# Mutating a minibinder against a Pseudomonas carboxypeptidase regulatory-like domain protein

The starting design is a 63-residue helical minibinder that rests its first and third helices on the target, a carboxypeptidase regulatory-like domain-containing protein from Pseudomonas.

Target: MKLSSTPLLLACMGSVIAGCTTLPSPEYTVTNDEKFNLQNAGIIVGSIDDAAYAGADIQFRDTSSGSTYTITDANASEFSMWLPAGTYSVSAIGPSKAWLGTYSRPLTFSVSNGAINYIGDLSYGCVQQSPNLAWYGQRYCGIGSLPEQCTTAHPLTSMCIIDNQQQAVNAFKDRFSQFADTPQMSALMTSSE

Starting binder: MEFTPKERRFFRAMQRTSGRKSRRYAEEHGDEELYELAEAVLNAEDGFDEYVELIEFLHERFG

Folding the sequences together gives this model.
């Protein structure tokens, strides 16, 4: 019920505008022509562990600056993109029109320049499977919301992180051989407290 | 407001994944109430109301 709220849909229409950077769609994330490189950014690698969620948008917010970066239409196998070094939260997940914002304890991670930063596989609907359980749902009241709609927040999914670093980074390096010798590191997302 | 076909597929996939995981957990632990909530989600056509009930139950128990 609250998931279908008009205000959430309005707030999510500009998912690509935030960040105002040259961050490309997933298919252009890590090319030699990018504005980013290993001196000024890191590469993040992750996935969604269920193909049924293919096509999700994922928004990352730099916790220091508030800048946002968005992967649009992520698929279930793997996603990658450049992110400047910093600490990030997963601030929203889901189809563009019906973004699921943070309900409690958002997933967070840190990015180091010069490396492949594996952030983990996102898994939906976890049931007592991870100490790093985060909840996403409707907490946002956008333009046009009735006050009653803003007073009843709902969790709409749990999220946990699965570590498949070796498989994911190997697949990434096979796909983008220019990074075959790039060091990798674990930057698994965790819930913040 | 109406969801697009992409949004409906996404939410239905989210519902089914959570329903299957919840049903499995319920079977393993003999939790009849959770089992019924999970089954309601899995059997529903669009599942939104059923899913909200399941997720609120899970959040109360595991959140």
């Amino acid at each position: 019920m609250k998931l279908s709220s008009t205000p959430l849909l309005l707030a999510c229409m500009g998912s690509v505008i935030a960040g105002c950077t040259t961050l490309p769609s997933p298919e252009y994330t890590v090319t030699n022509d990018e504005k980013f490189n290993l001196q000024n950014a890191g590469i993040i690698v992750g996935s969604i562990d269920d193909a049924a969620y293919a096509g999700a948008d994922i928004q990352f917010r730099d916790t220091s600056s508030g800048s946002t970066y968005t992967i649009t239409d992520a698929n279930a196998s793997e996603f990658s993109m450049w992110l400047p070094a910093g600490t990030y939260s997963v601030s929203a997940i889901g189809p563009s029109k019906a973004w699921l914002g943070t309900y409690s304890r958002p997933l967070t991670f840190s990015v180091s320049n010069g490396a492949i930063n594996y952030i983990g596989d996102l898994s939906y609907g976890c049931v007592q499977q991870s100490p790093n359980l985060a909840w996403y749902g409707q907490r946002y009241c956008g333009i046009g919301s009735l006050p009653e709609q803003c007073t009843t927040a709902h969790p709409l999914t749990s999220m946990c992180i699965i570590d498949n670093q070796q498989q994911a980074v190997n697949a990434f390096k096979d796909r983008f051989s220019q990074f075959a010798d790039t060091p990798q590191m674990s930057a698994l997302m965790t819930s913040s407290e | 407001m109406e969801f697009t076909p992409k949004e409906r597929r996404f939410f239905r996939a989210m519902q089914r994944t959570s329903g299957r995981k919840s049903r499995r957990y319920a079977e393993e632990h003999g939790d009849e109430e959770l089992y019924e909530l999970a089954e309601a989600v899995l059997n529903a056509e669009d599942g939104f109301d059923e899913y909200v009930e399941l997720i609120e139950f899970l959040h109360e128990r595991f959140g």

On helix 1, the binder's F10, F11 and M14 cover a patch that includes the target's Y53, P95, L100 and Y124, while polar side chains reach the target's D50, D73 and S123. Helix 3 lies against the target's V127, W135, P155 and L156.

All structures and effects here come from computation, not experiment. Each mutant is compared with the template, the best design up to that point, and mutations always refer to the binder.

## 1. R61L

Is R61L worth making? Probably not; binding is predicted to fall. Neither arginine nor leucine makes steady contact with the target from this spot on helix 3. The binder shifts, gaining hydrogen bonds to the target's P95 and S96 but losing packing on G55, G94 and A98. Local contacts do not explain the move.

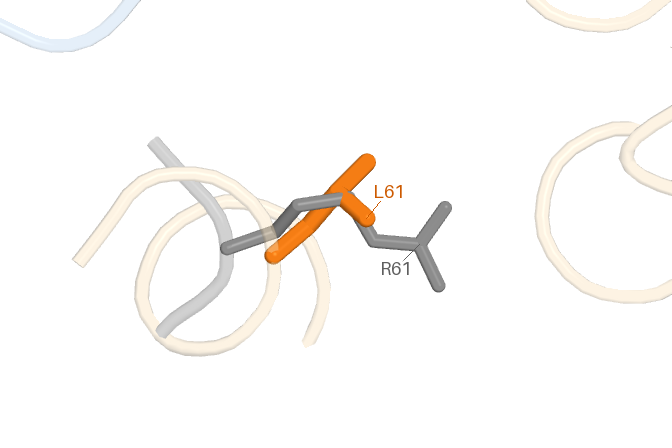
R61L, with the old binder laid onto the new pose, the old side chain gray and the new one orange; target residues, blue in close-ups, are too distant to appear. Each close-up shows one of several predicted models, with close polar atoms joined by dashes; some don't hold up in repeat predictions, and the text doesn't count them.

## 2. K21M/S22L/Y51E

Is K21M/S22L/Y51E bad news for binding? Yes, a large drop is predicted. Methionine cannot replace the hydrogen bonds from the binder's K21 to the target's S123 and Y124, and E51 loses the tyrosine's hold on the target's L156. Both new hydrophobic residues reach the target's P131, but the pose shifts and the binder's F11 and M14 leave the target's L100. The new packing apparently cannot cover these losses.

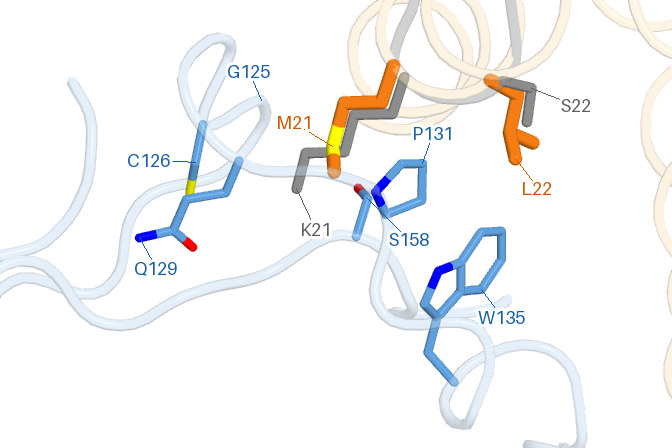
K21M and S22L near the target's G125, P131 and W135, with the old binder laid onto the new pose.

## 3. M14I/T17I/Y51N

Does M14I/T17I/Y51N lose affinity? Yes, according to the prediction. In a shifted pose, the shorter, branched I14 keeps the target's Y124 and T157 but misses Y53 and L100. The binder's I17 trades a hydrogen bond to the target's D50 for packing on Y124. Its N51 still bonds to the target's L156 backbone, without the tyrosine's packing. No single mutation can be blamed.

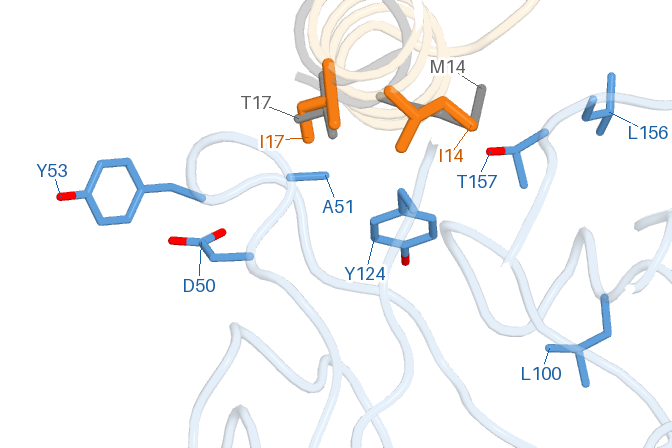
M14I and T17I beside the target's D50, Y53, L100 and Y124.

## 4. K6P/K21Q/V52Q

Would K6P/K21Q/V52Q pay off? Probably not; predicted binding falls sharply, and no reliable placement emerges. Proline removes the salt bridge from the binder's K6 to the target's D73 and may disturb helix 1. Glutamine is shorter than K21 and uncharged, so it may serve the target's S123 and Y124 less well. The binder's V52 has no steady contact to lose.

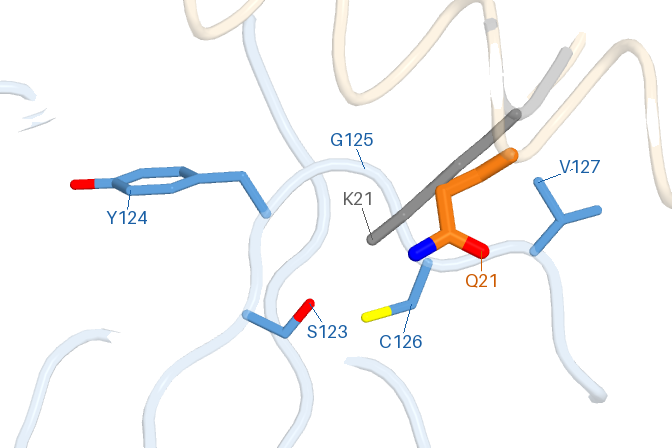
K21Q near the target's S123, Y124 and G125.

## 5. E7Q

Does E7Q spell trouble? No, it is good news: binding is predicted to improve. The binder's glutamate only packs against the target's P95. Glutamine keeps that contact, adds A98 and hydrogen-bonds to the S96 backbone. A neutral amide can donate a hydrogen bond and is easier to bury than a carboxylate, which plausibly suits this loop. This mutant becomes the template.

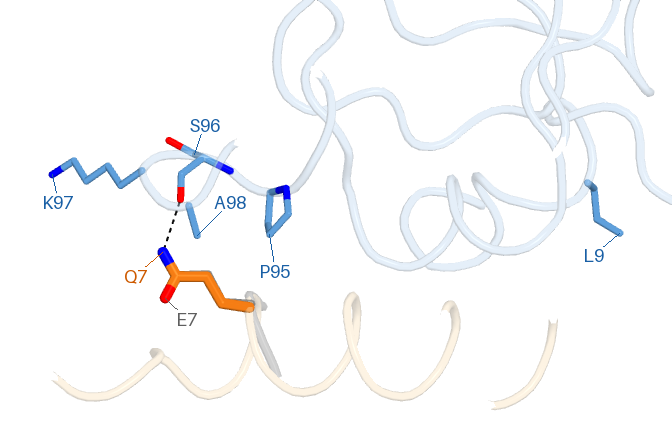
E7Q against the target's P95, S96 and A98.

## 6. F10Y/S18D/E56M

Is affinity lost with F10Y/S18D/E56M? Yes, the expected loss is large, and the binder's position becomes uncertain. In the template, its F10 nestles among the target's A51, A54, A56, G94, P95 and Y124, where an added hydroxyl may find neither room nor a partner. The binder's S18 and E56 only graze the target, though their replacements could also contribute.

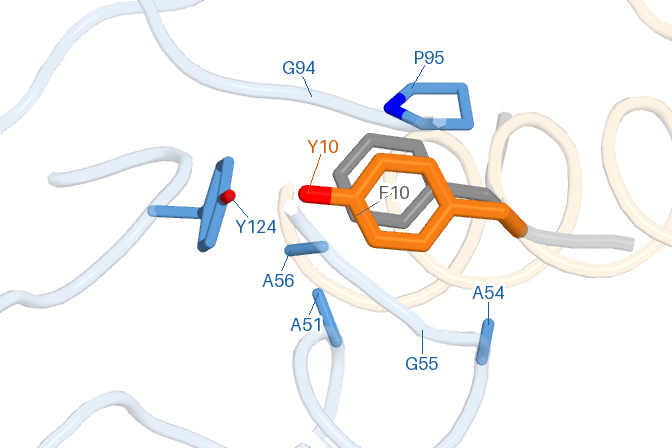
F10Y among the target's A56, G94, P95 and Y124, with the mutant laid onto the template's pose.

## 7. K6E

How about K6E alone? It is predicted to weaken binding greatly, leaving no dependable pose. The binder's lysine packs on the target's G55 and pairs with D73. Glutamate puts a negative charge near that aspartate, so repulsion may matter in this template's arrangement.

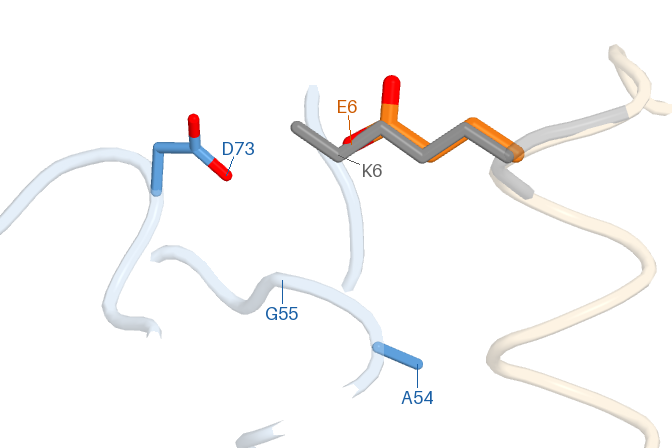
K6E near the target's A54, G55 and D73, with the mutant laid onto the template's pose.

## 8. R61L with Q7 in place

Is R61L bad news on the current template? Yes, predicted binding drops steeply. Again, neither side chain holds on to the target. The only contact lost is the backbone hydrogen bond from the binder's G63 to the target's R105, which hardly explains so large an effect. Arginine may help the binder's own structure or charge balance.

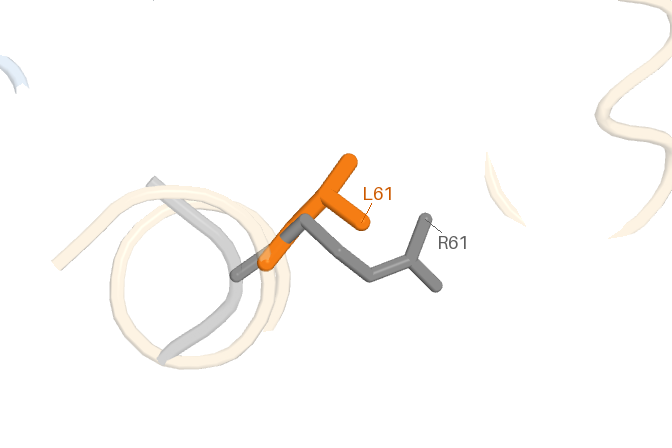
R61L, with the old binder laid onto the new pose and no target residue near enough to draw.

## 9. K6V/S18E/K21R

Does K6V/S18E/K21R give up affinity? Yes, a great deal in the model, which finds no convincing pose. Valine cannot pair with the target's D73, and E18 brings a charge close to the target's G125. In the template, the binder's K21 engages the target's D49, S123 and Y124. Arginine keeps the charge, but its broader tip may fit differently.

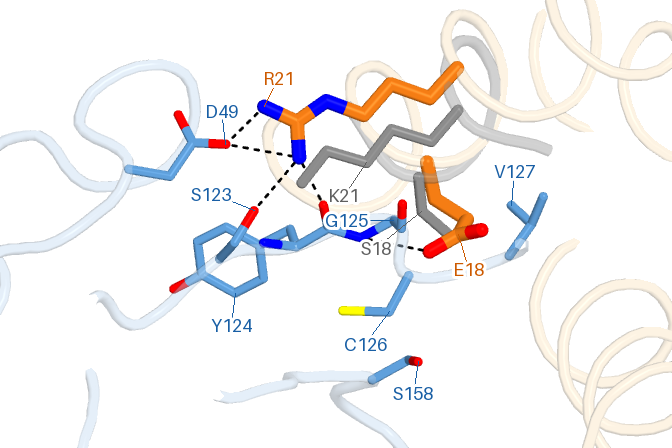
K21R and S18E near the target's D49, S123, Y124 and G125.

## 10. T17I

Is T17I worthwhile by itself? Probably not; a large fall in binding is predicted, with no trustworthy pose. The binder's threonine only brushes the target's D49 and Y124 here, so lost contacts explain little. A bulkier side chain with no hydroxyl may sit poorly beside the target's acidic loop.

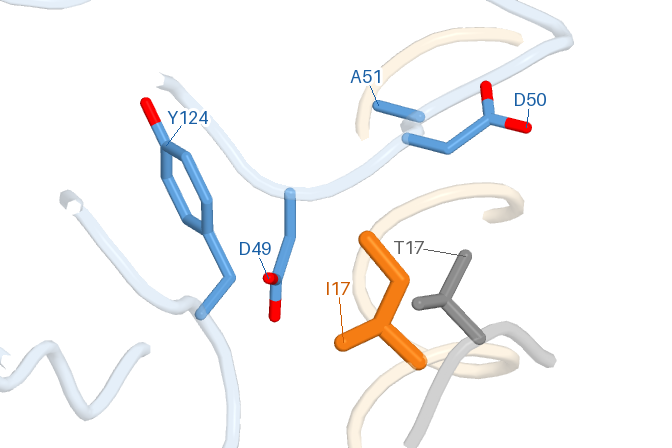
T17I beside the target's D49, D50 and Y124.

## 11. F11Y/M14A/I55K

Does F11Y/M14A/I55K hurt? Yes, computed binding is much weaker, and the pose is unresolved. Three hydrophobic contacts change together. The binder's F11 gains a hydroxyl by the target's P95, A98 and L100; its M14 loses most of the side chain that meets the target's Y124 and T157; and its I55 becomes charged against the target's P155 and L156. Any of these could be costly.

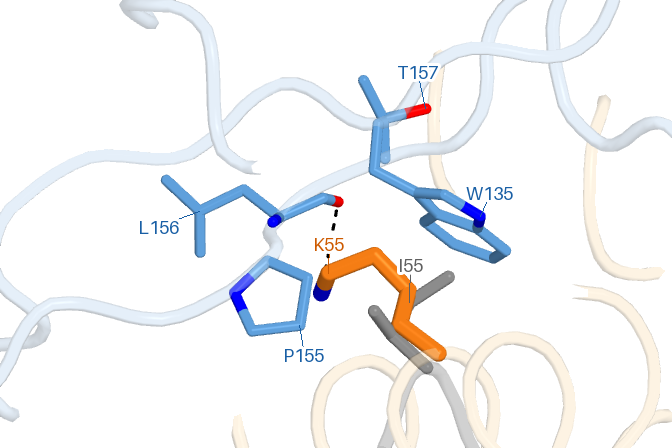
I55K facing the target's W135, P155, L156 and T157.

## 12. M14Y/E56Y/G63Y

Does M14Y/E56Y/G63Y bind less tightly? Yes, much less, by prediction. Yet each tyrosine adds contacts: Y14 with the target's L100, Y56 with the target's H154 and P155, and Y63 with the target's S104, R105 and W135. The pose shifts, and the binder loses its salt bridge to the target's D73 and its backbone bond to R105. The rings may be too bulky for the original fit.

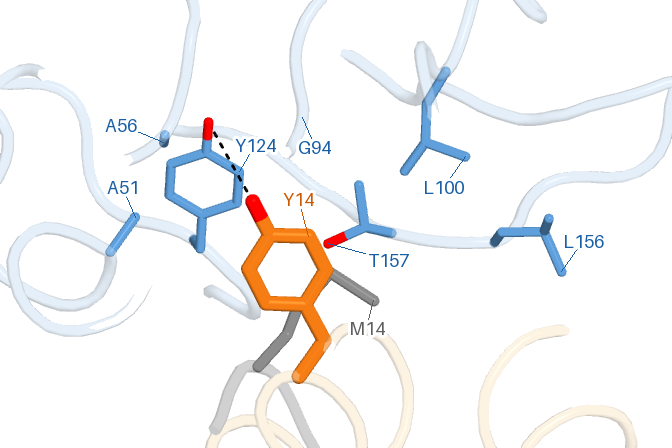
M14Y among the target's L100, Y124, L156 and T157.

## 13. K6E/D49K/Y51N

Is K6E/D49K/Y51N worth a try? Probably, yes. A gain in binding is predicted. The binder's E6 and K49 make no steady target contacts, and its N51 keeps the bond to the target's L156 backbone while giving up the ring's packing. New packing appears elsewhere: the binder's F3, M14 and V52 meet the target's Y140, L156 and H154, respectively.

The smaller N51 may let the binder settle closer, and D49K offsets the charge change of K6E. Still, K6E alone and Y51N in another combination both fare worse, so the credit belongs to the set. All three mutations join Q7 in the template.

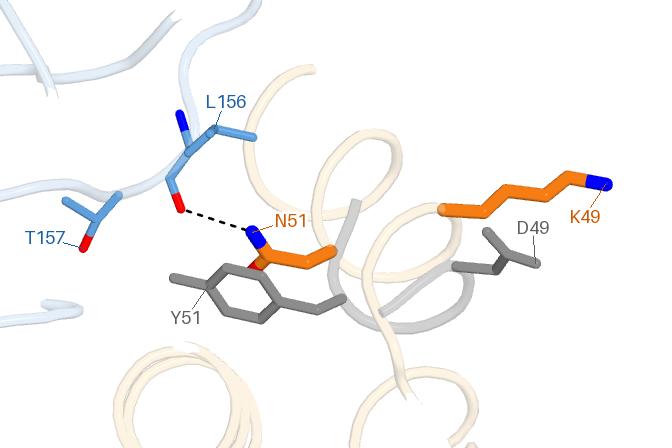
Y51N and D49K, with the target's L156 and T157.

## 14. S18V/Y25H/E56P

Is S18V/Y25H/E56P bad news? Yes, a major loss of binding is expected. The binder's V18 packs on the target's G125, and its H25 keeps the tyrosine's contact with the target's V127. Proline, however, gives up E56's hydrogen bond to the target's H154 and most of its contact with P155, and may distort helix 3. The binder's F3 also leaves the target's Y140.

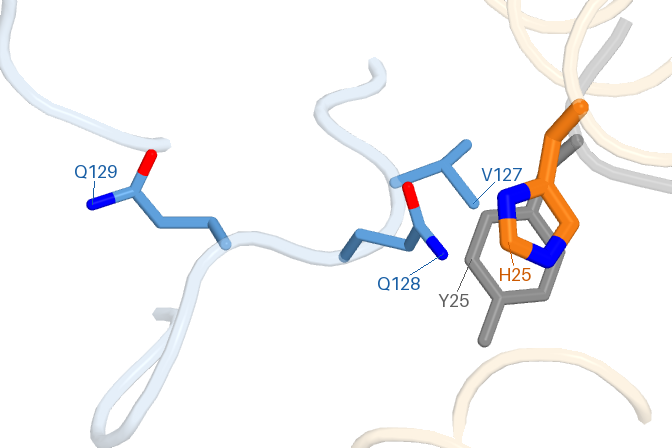
Y25H next to the target's V127, Q128 and Q129.

## 15. S22D/E56P/L58Q

Does S22D/E56P/L58Q cost affinity? Yes, the modelled cost is large. The binder's D22, like the serine, scarcely meets the target. Its P56 loses the target's H154 and P155, and its polar Q58 abandons the target's V127 and W135. The pose shifts and further packing disappears, suggesting that helix 3 has lost its footing.

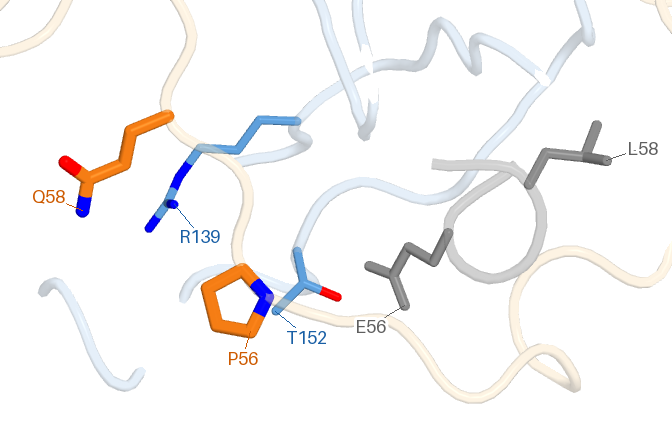
L58Q and E56P with the target's R139 and T152, the old binder laid onto the new pose.

## 16. L58G

Is L58G a useful change? Probably not; binding is predicted to fall a long way. The binder's leucine spans the target's V127 and W135, whereas glycine only skims W135. The binder's I55 loses that tryptophan too. This single mutation suggests that hydrophobic bulk matters here, although glycine may also loosen the helix.

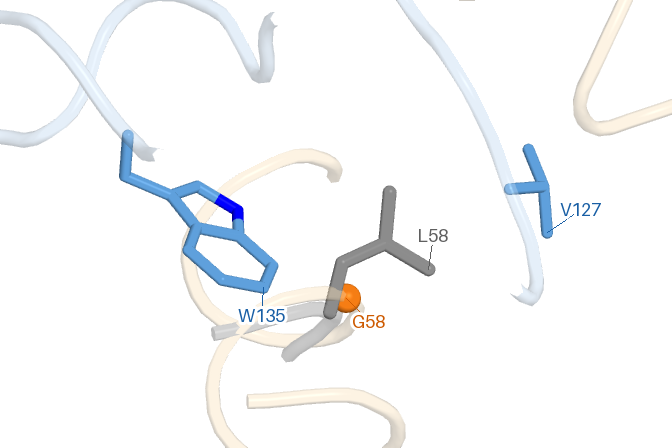
L58G beside the target's V127 and W135.

## What does this target want from a binder?

The best design is mutant 13, carrying K6E/E7Q/D49K/Y51N. It has a confidently modelled interface and is predicted to bind far better than the start.

Final binder: MEFTPEQRRFFRAMQRTSGRKSRRYAEEHGDEELYELAEAVLNAEDGFKENVELIEFLHERFG

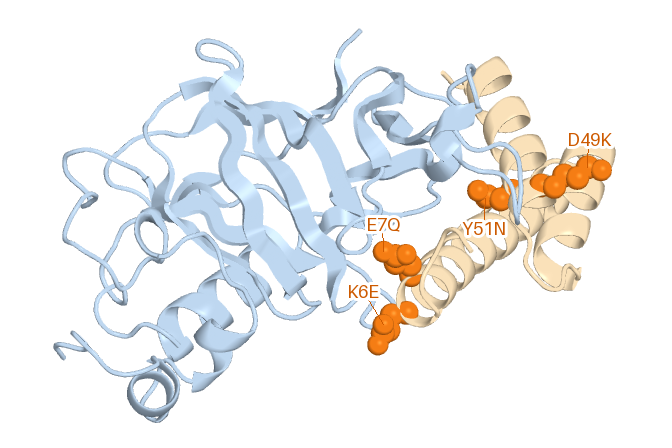
The final complex, with the target pale blue, the binder pale orange and side chains that differ from the start as orange spheres.

The predictions favor two hydrophobic faces. On helix 1, the binder's F10, F11 and M14 cover the target's P95, L100 and Y124. On helix 3, its I55, L58, H59 and F62 cover the target's V127, W135 and P155. Of these, only L58 is tested alone.

Around those faces, the predictions favor hydrogen-bonding side chains: Q7 for the target's S96 backbone, T17 for its Y53, K21 for its S123 and Y124, N51 for its L156 backbone and E56 for its H154. The binder's E6, K49 and N51 are supported only as a group.

They disfavor isoleucine at binder position 17, glycine at 58 and leucine at 61, even though that last position makes no steady contact. Combinations that put proline in a helix, add polarity to the hydrophobic faces or crowd in tyrosines also do poorly, however many new contacts they offer.